The starting design is an antibody Fv that sits across the helices of its target, a RelE/ParE family toxin from Brevundimonas, the toxin half of a type II toxin-antitoxin system. Residues are numbered sequentially along each chain shown; HC is the heavy chain and LC the light chain.

Target: MTRVIWSAGARAELKKAYDYIAVENPAAAERTVARIEAAAEFVARRNIGRIGRRRGTFEKSVIGTRYILIYTRDEGLGETRIVTVLHSSRDYGR

Starting design, HC then LC: VH: EVQLVESGGGLIQPGGSLRLSCAASGLTLSKSKMHWVRQAPGKGLEWVSVLLGQTLIYYADSVKGRFTISRNNSKNTLYLQMNSLRAEDTAIYYCARQDGTNLDSWGQGTLVTVSS VL: DIQMTQSPSSVSASVGDRVTITCRASQGIENALAWYQQKPGKAPQLLIYAASSLQSGVPPRFSGSGSGTDFTLTITSLQPEDFASYYCQQNREISRLTFGGGTKVEIK

Modelled complex:
Amino acid sequence: MTRVIWSAGARAELKKAYDYIAVENPAAAERTVARIEAAAEFVARRNIGRIGRRRGTFEKSVIGTRYILIYTRDEGLGETRIVTVLHSSRDYGR
Amino acid sequence: EVQLVESGGGLIQPGGSLRLSCAASGLTLSKSKMHWVRQAPGKGLEWVSVLLGQTLIYYADSVKGRFTISRNNSKNTLYLQMNSLRAEDTAIYYCARQDGTNLDSWGQGTLVTVSS
Amino acid sequence: DIQMTQSPSSVSASVGDRVTITCRASQGIENALAWYQQKPGKAPQLLIYAASSLQSGVPPRFSGSGSGTDFTLTITSLQPEDFASYYCQQNREISRLTFGGGTKVEIK
């Protein structure tokens, strides 16, 4: 079990996602961010993400959204760092 | 029962700093949407800042760059760090919990007075 | 920003009177409008959410109506405990909430 740390980049991506969705559907924006945050807590408890495309990272698709968590784990520090959040419309298997 | 208790207000000179605290009980701050709202003496309510769950933080333009909202999950306490204080920041500061889309629980407020 | 224009700024009334307070949004907010009551020296309390839904424990003499841009709070028979200030608030944009300027309901 590790502590979740959100990088500045990951927070910025979540803010972009929220702001974009909320223009048309504030409730959907809230649900999407809540699911992404819950997925981060889940991978912090159990590292079930797959090995990421970038060296040293893991990836976890966020169920019910079009987003993927990119994260690292430091077992020595007991930390799970969310490096960024990607929209699956890129070449991440949309 | 949800209870929110603000503290840390006081008299400060312009340019000074204060940190407000909002101790919460009956809710888990790490899963909550929390706001700071202020009210200048004899004036209306003015929204200041929100912490939406774990990550999302927004500020009113009037405080952006000077105020920082944060929390300590182990103490179940919300904070507002206020730097570069100005006379127009004089107000009662409330913390409030958002349930759904509404501010359904409010603290009693703490007074911040910025005066020479 | 969604600006909220509230009127009147104050009203003098007697116990038993009907009081109407209006609130206009600068753009459509559907039903994303809340009303708050603030008694002197106290924190605000939620009265009405979603434009017309009463918060638990709020007396039925309070009612809200409207959608889109024009909203109304009505107190059908003013009681002594209703002398307070009232604020509307849009929550269409929860990342930037805005309040109306307030209406002070005073005893005549």
């Amino acid at each position: 079990m590790t502590r979740v740390i959100w990088s500045a980049g990951a927070r910025a991506e979540l803010k972009k996602a929220y702001d974009y969705i909320a223009v048309e559907n504030p409730a959907a924006a809230e649900r999407t961010v809540a699911r992404i945050e819950a997925a981060a807590e889940f991978v912090a408890r159990r590292n079930i993400g797959r090995i990421g495309r970038r060296r040293g990272t893991f990836e976890k698709s966020v169920i019910g959204t079009r987003y993927i968590l990119i994260y690292t784990r430091d077992e020595g520090l007991g930390e799970t760092r969310i490096v960024t959040v990607l929209h699956s419309s890129r070449d991440y298997g949309r | 029962e949800v209870q929110l208790v603000e503290s840390g207000g006081g008299l400060i000179q312009p340019g000074g700093s204060l940190r407000l605290s909002c101790a919460a009980s009956g809710l888990t701050l790490s899963k909550s949407k929390m706001h700071w709202v202020r009210q200048a003496p004899g004036k209306g309510l003015e929204w200041v800042s929100v912490l939406l769950g774990q990550t999302l933080i927004y500020y009113a333009d009037s405080v952006k760059g000077r105020f920082t909202i944060s929390r300590n999950n182990s103490k179940n306490t919300l904070y507002l760090q206020m730097n570069s204080l100005r006379a127009e920041d004089t107000a009662i500061y409330y913390c409030a919990r958002q349930d759904g889309t509404n501010l359904d629980s409010w603290g009693q407020g703490t007074l911040v007075t910025v005066s020479s | 920003d969604i600006q909220m224009t509230q009127s009147p700024s104050s009203v003098s009334a007697s116990v038993g009177d009907r009081v109407t307070i209006t609130c206009r949004a600068s753009q459509g907010i559907e039903n994303a409008l809340a009303w708050y009551q603030q008694k002197p020296g106290k924190a605000p309390q939620l009265l009405i959410y979603a434009a017309s839904s009463l918060q638990s424990g709020v007396p039925p003499r309070f009612s809200g109506s409207g959608s889109g841009t024009d909203f109304t709070l009505t107190i059908t028979s003013l009681q002594p405990e209703d002398f307070a200030s009232y604020y509307c608030q849009q929550n269409r944009e929860i990342s930037r909430l805005t309040f109306g300027g307030g209406t002070k309901v005073e005893i005549k």

Most of the contacts come from CDR-H2. HC L52 and L56 lay against a greasy patch that includes the target's L14, Y18 and V33, while HC Q54 and T55 met W6 and E37, and Q54 also reached E41. HC Y58 packed on K15 and H-bonded to D19. On one side, HC K33 in CDR-H1 formed a salt bridge with the target's E30. In CDR-L3, the LC R92 side chain H-bonded to the backbone of A22 and V23 and packed on P26, and LC I94 touched Y18 and E30.

Both the structures and the verdicts below are computed, and no assay has tested any of them. Each variant was compared with the current lead, the best design up to that point.

The first variant was HC K33R/LC S95Y. It came out behind in the prediction, so the starting design stayed the current lead. R33 kept the salt bridge to the target's E30 and also packed on it, while LC Y95, replacing a serine that had hardly met the target, now lay on Y18 and A22. Contacts were gained, not lost, so they do not explain the result, and the two edits cannot be separated.

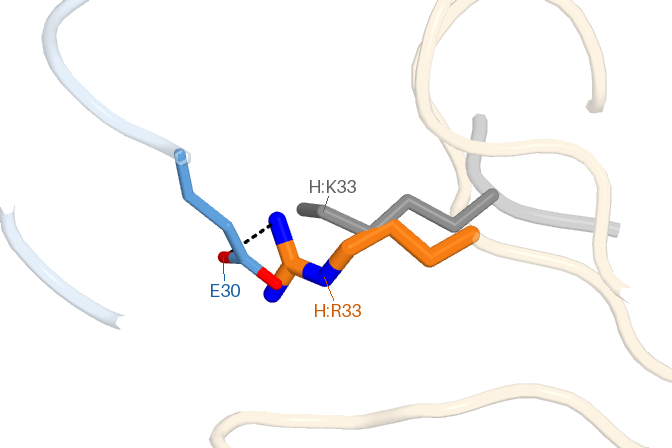
Close-up of HC K33R with the target's E30; the old side chain is gray, the new one orange and the target's residues blue. These views use one predicted model apiece and draw its polar contacts as dashes; the text goes by what most predictions agree on, which may be fewer bonds.

The next variant changed one CDR-H2 residue, HC Q54L. It was disfavored by the calculation, and the lead did not change. Q54 had H-bonded through its side chain to the target's W6 and E41; L54 kept only the backbone H-bond to E37 and some packing there. LC I94 also lost its packing on E30. The likely reason is that leucine cannot replace the amide's H-bonds.

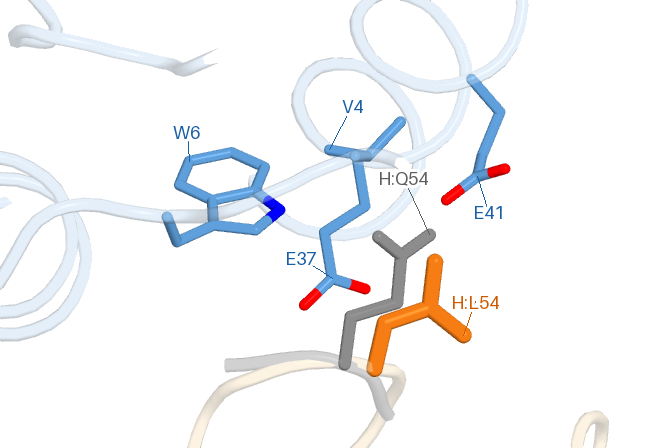
Close-up of HC Q54L with the target's V4, W6, E37 and E41.

Next to it in the same loop, the edit was HC T55P. This was a large predicted loss, and the lead was kept. T55 had packed on the target's W6, L14 and E37 and H-bonded to E37 through both backbone and side chain. With P55 the model gave no placement firm enough to read contacts from. Proline's rigid ring probably suits this loop poorly.

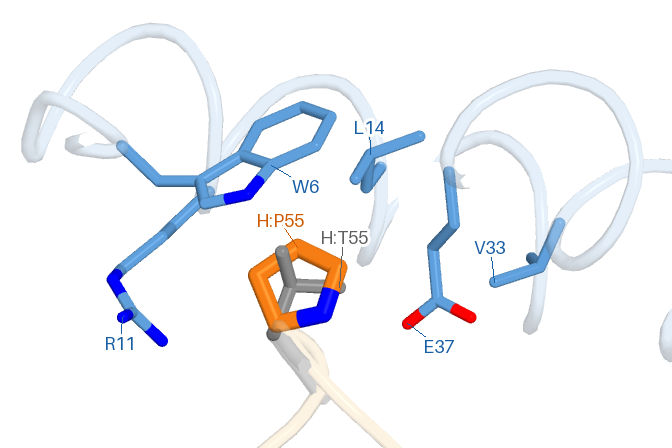
Close-up of HC T55P with the target's W6, R11, L14, V33 and E37.

On the light chain, the edit was LC I94M, in CDR-L3. The calculation put it level with the current lead, which was retained. I94 had packed on the target's Y18 and E30, and M94 only grazed them, while HC T55 picked up packing on R11. The small shifts may simply have offset each other.

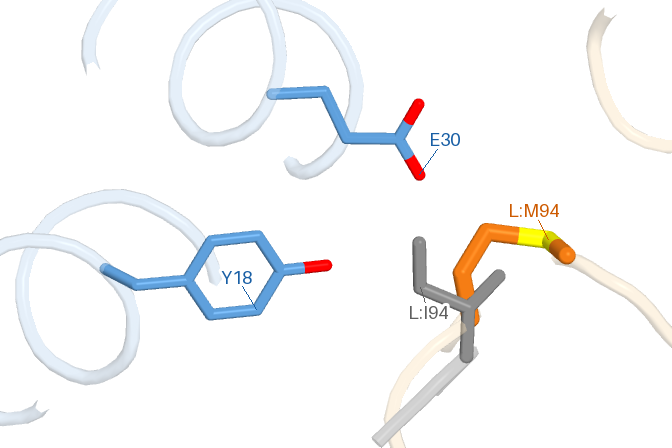
Close-up of LC I94M with the target's Y18 and E30.

The following variant paired two CDR-L3 edits, LC R92A/S95L. It was a far poorer predicted binder and was not carried forward. R92 had held the backbone of the target's A22 and V23 and packed on P26; S95 had contributed little. Alanine has no long polar side chain to make those H-bonds, which may account for part of the loss, but the variant's pose was too uncertain to read and S95L was not tested alone.

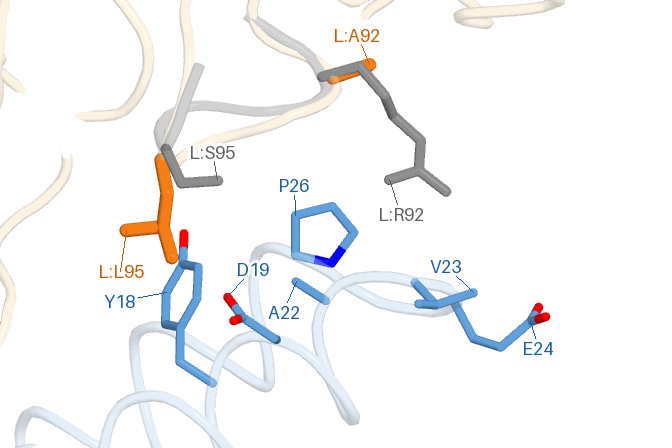
Close-up of LC R92A/S95L, laid onto the earlier design's pose, with the target's Y18, D19, A22, V23, E24 and P26.

Back in CDR-H2, the variant was HC L56P/Y58F. The calculation disfavored it strongly, leaving the lead as it was. L56 had packed on the target's L14, K15, Y18 and V33, and Y58 had packed on K15 and H-bonded to D19. Phenylalanine lacks the hydroxyl for that H-bond, and proline is a stiff, smaller stand-in for leucine. Either could have hurt; with no reliable pose, the blame cannot be divided.

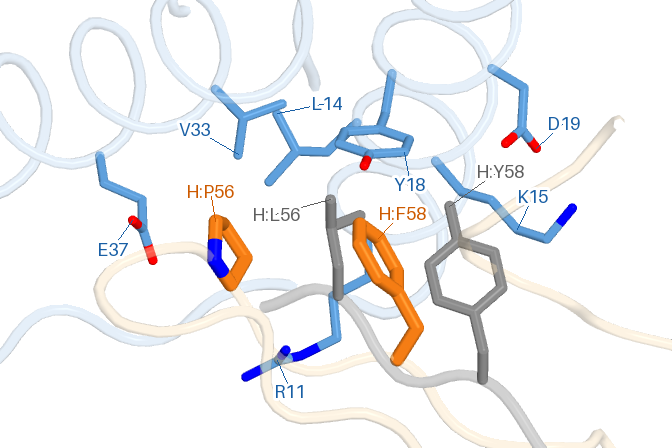
Close-up of HC L56P/Y58F with the target's R11, L14, K15, Y18, D19, V33 and E37.

The next variant joined the two chains' third loops, HC G100K/LC I94P. It came out ahead in the prediction, and both edits entered the current lead. K100, like G100 before it, was only marginally in contact with the target's E30. P94 gave up I94's packing on Y18 and E30 and settled on P26 instead, while HC Q54 lost its H-bond to W6. A lysine near an acid is plausible chemistry, and so is proline against proline, but nothing here shows which edit mattered.

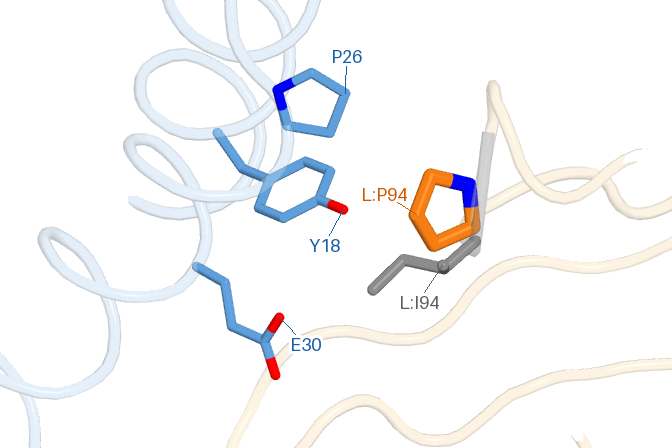
Close-up of LC I94P with the target's Y18, P26 and E30.

On this new lead, the variant was HC K33L/I57Y. It fell far behind in the prediction, and the lead stood. L33 packed on the target's Y18 and E30 but could not form K33's salt bridge. Y57 gained packing and an H-bond at R11, where I57 had only brushed K15. The whole pose shifted: HC T55 lost its packing on L14 and E37, and L56 its packing on V33, despite new H-bonds from HC Y58 and Q98. Losing the charge pair is one likely cost, though the edits were not separated.

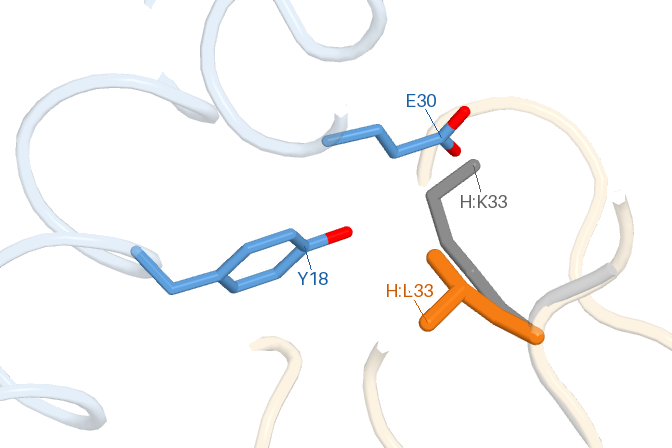
Close-up of HC K33L, with the old binder laid onto the new pose, and the target's Y18 and E30.

The variant that followed was HC Q54K/LC R92I. It brought a large predicted loss and was dropped. K54 kept the backbone H-bond to the target's E37 and the packing there, just as Q54 had. I92, by contrast, lost the H-bonds to the backbone of A22 and V23 and hardly met P26, and LC P94 came away from P26 too. The visible damage was on the light chain, where isoleucine has no polar group to offer, but the pairing leaves K54's share unknown.

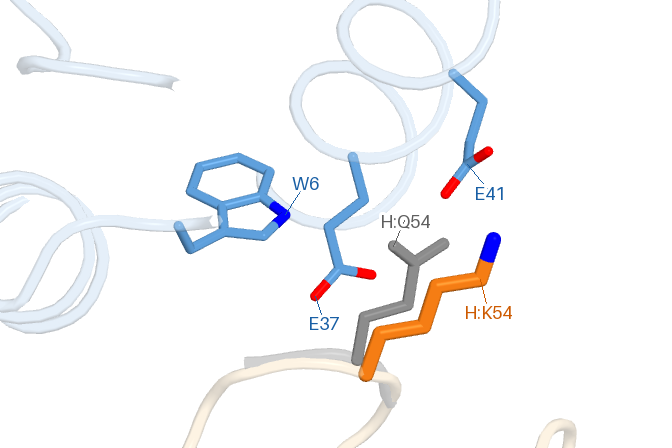
Close-up of HC Q54K with the target's W6, E37 and E41.

A single CDR-H2 edit came next, HC G53S. It was favored by the calculation and became part of the current lead. G53 had barely met the target's E37; S53 H-bonded to it. In exchange, HC Q54 lost its backbone H-bond to E37, T55 its backbone H-bond to R11, and L56 its packing on K15. A small hydroxyl facing an acid probably outweighed those losses.

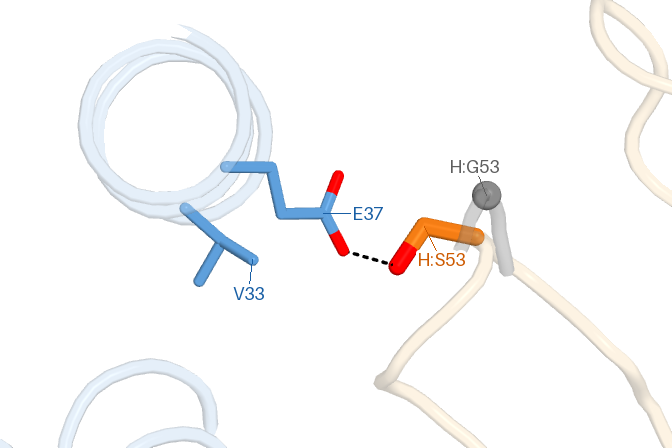
Close-up of HC G53S with the target's V33 and E37.

The next variant was HC K33Y/T55F. It was a much poorer predicted binder, and the lead held. K33 had paired with the target's E30, and T55 had sat among W6, L14 and E37. Tyrosine carries no positive charge for E30, and phenylalanine is far bulkier than threonine. Both are possible causes, but the pose was not reliable enough to show what happened.

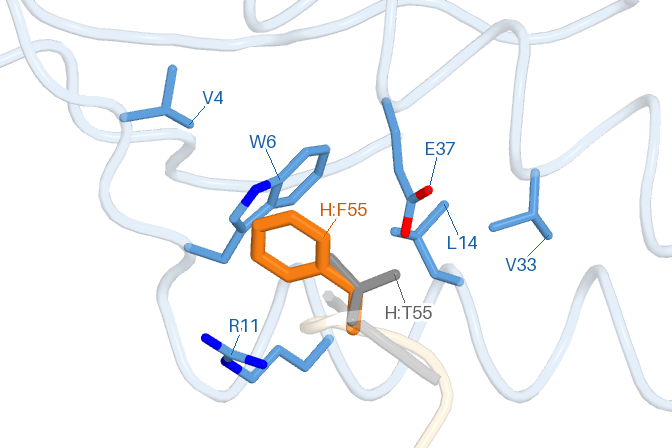
Close-up of HC T55F, laid onto the earlier design's pose, with the target's V4, W6, R11, L14, V33 and E37.

Position 55 changed again in HC T55V/Q98A, with Q98 in CDR-H3. The result was a predicted gain, and both edits joined the current lead. V55 gave up the side-chain H-bond to the target's E37 but kept the backbone one, and it packed on R11 as well as W6, L14 and E37. Residue 98 had no steady contact before or after. HC Q54 regained its backbone H-bond to E37 and L56 its packing on K15, while K33 no longer packed on E30. A compact greasy side chain seems to fit this pocket, though Q98A may have contributed.

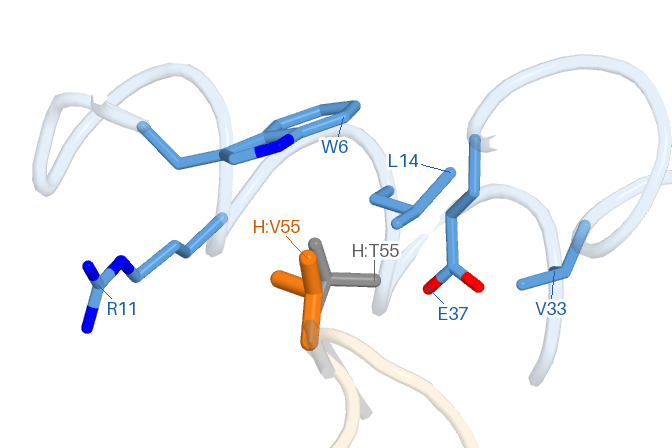
Close-up of HC T55V with the target's W6, R11, L14, V33 and E37.

The next variant was HC V55G/I57L. It dropped far behind in the prediction and was not kept. Glycine removes the side chain that had packed on the target's W6, R11, L14 and E37, a likely cause of the loss. I57 had only skimmed K15. No dependable pose came out, so the new contacts are unknown.

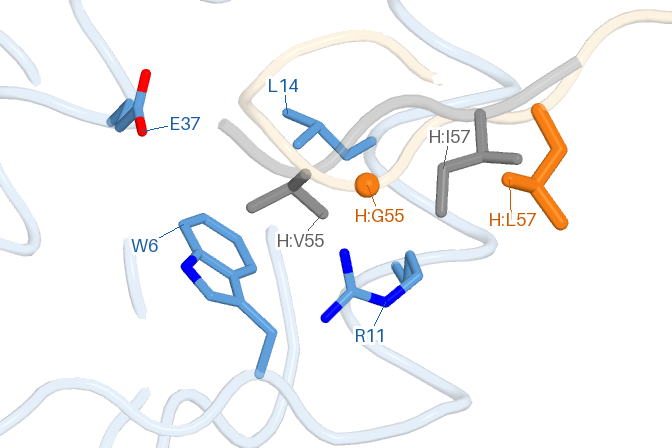
Close-up of HC V55G/I57L with the target's W6, R11, L14 and E37.

The following variant spanned both chains, HC Y58R/LC R92F. The calculation disfavored it heavily, and the lead remained. R58 formed a salt bridge with the target's D19 but also put its positive charge close to K15, where Y58 had packed comfortably. F92 lost R92's H-bond to the backbone of V23 and most of its contact with P26. Charge repulsion and the missing H-bond could each have contributed.

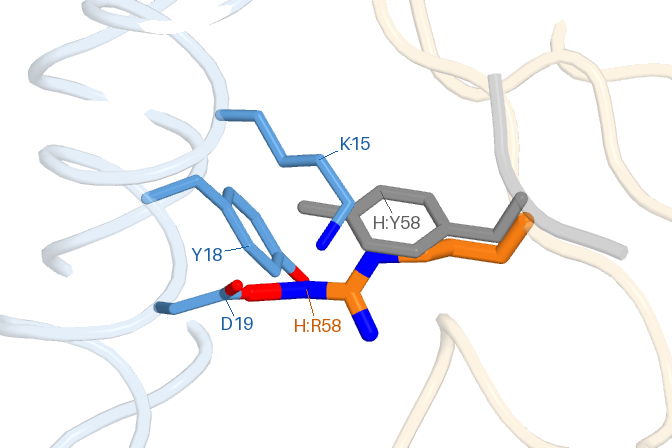
Close-up of HC Y58R with the target's K15, Y18 and D19.

One of those earlier edits was then made alone, HC I57L. It was a predicted tie, so the current lead was left unchanged. I57 had scarcely touched the target's K15, and L57 made no steady contact at all, which fits a position of little weight. It also makes V55G the likelier source of the large loss seen when the two were combined.

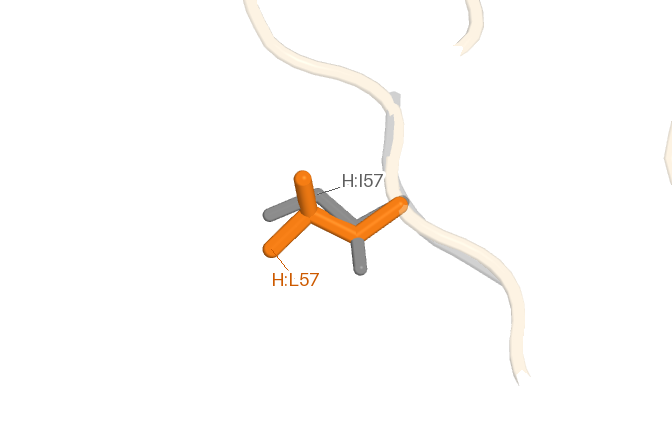
Close-up of HC I57L, with no target residue close enough to be drawn.

The next variant was HC Q54L/I57T. It ranked about even with the current lead and was not adopted. L54 kept both the backbone H-bond to the target's E37 and the packing there, and T57 added a backbone H-bond to K15. Q54L had been a predicted loss on the starting design, where Q54's side chain H-bonded to W6 and E41. In this lead those H-bonds were already absent, so leucine probably had less to lose.

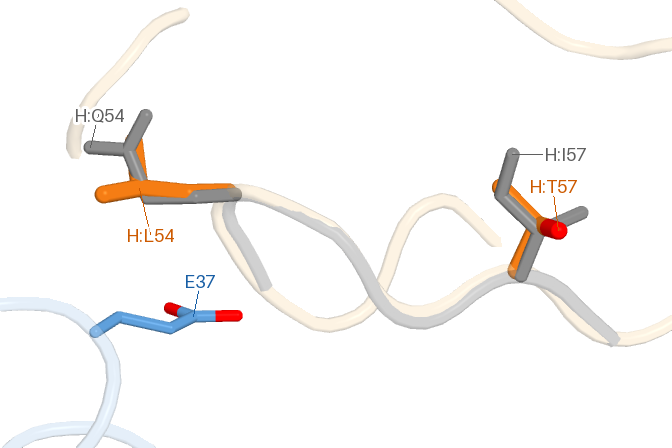
Close-up of HC Q54L/I57T with the target's E37.

At the center of the greasy patch, the edit was HC L56V. It was a poorer predicted binder, and the lead stayed put. V56 still packed on the target's L14 and V33 but no longer on K15 or Y18, although HC K33 regained packing on E30. Valine is shorter than leucine and probably fills the space less well.

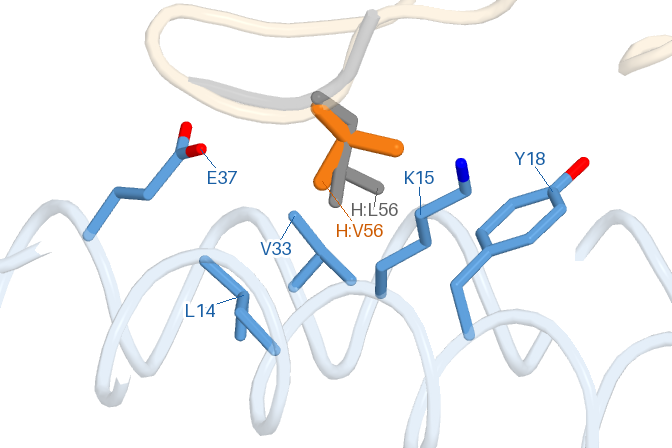
Close-up of HC L56V with the target's L14, K15, Y18, V33 and E37.

The last variant was HC L52T/LC R92L. It was a large predicted loss and changed nothing in the lead. T52 lost L52's packing on the target's Y18 and only grazed E30. L92 lost the H-bond to the backbone of V23 and nearly all contact with P26. HC V55's backbone H-bond to E37 and LC P94's packing on P26 went too, while HC Y58 gained packing on Y18. Both edits removed a contact suited to its surroundings, so neither can be blamed alone.

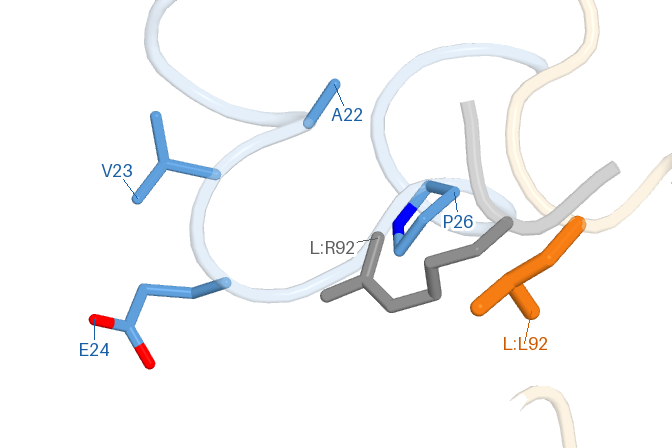
Close-up of LC R92L with the target's A22, V23, E24 and P26.

The overall best was therefore the lead set by T55V/Q98A. It carries HC G53S, T55V, Q98A and G100K with LC I94P, and it is predicted to bind far better than the starting design.

Final design, HC then LC: VH: EVQLVESGGGLIQPGGSLRLSCAASGLTLSKSKMHWVRQAPGKGLEWVSVLLSQVLIYYADSVKGRFTISRNNSKNTLYLQMNSLRAEDTAIYYCARADKTNLDSWGQGTLVTVSS VL: DIQMTQSPSSVSASVGDRVTITCRASQGIENALAWYQQKPGKAPQLLIYAASSLQSGVPPRFSGSGSGTDFTLTITSLQPEDFASYYCQQNREPSRLTFGGGTKVEIK

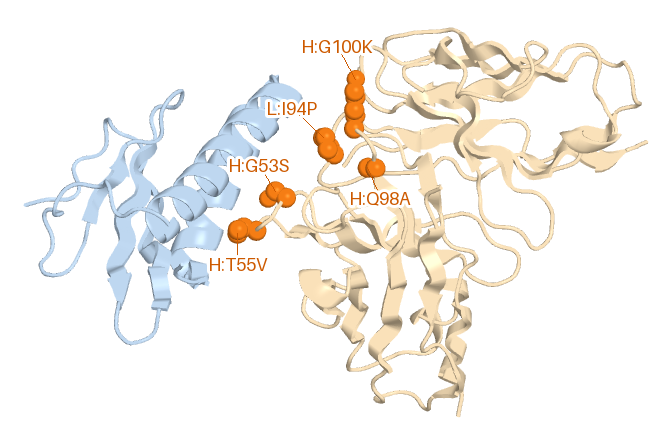
The whole final complex, with the target pale blue, the binder pale orange and the side chains that differ from the start as orange spheres.

What this target wants, as far as the predictions show, is a greasy CDR-H2 ridge flanked by polar and charged anchors. HC 56 favors leucine, which covers L14, K15, Y18 and V33; valine was predicted to be worse. HC 55 favors a compact side chain such as valine or threonine, between W6, L14 and E37. Proline there was strongly disfavored, glycine probably so, and phenylalanine lost only in company with another edit. HC 52 appears to want leucine against Y18, though its one replacement was paired.

Around that ridge, serine at HC 53 suits the acid E37. Lysine at HC 33 matches E30: both uncharged replacements came with large losses, and even arginine did not help, though every test there was paired. Tyrosine at HC 58 both packs on K15 and H-bonds to D19, so extra positive charge beside K15 looks risky. On the light chain, arginine at 92 reaches the backbone near V23 and packs on P26. Alanine, isoleucine, phenylalanine and leucine all accompanied large losses, always with a second edit. Proline at LC 94 is compatible with P26, but its own benefit was never isolated.

HC 57 tolerates leucine and has little contact to lose, and HC 54 matters mainly when its side chain has H-bonds to keep. The predictions favor leaving the leucine ridge, K33, Y58 and LC R92 in place, and making small, well-matched changes around them.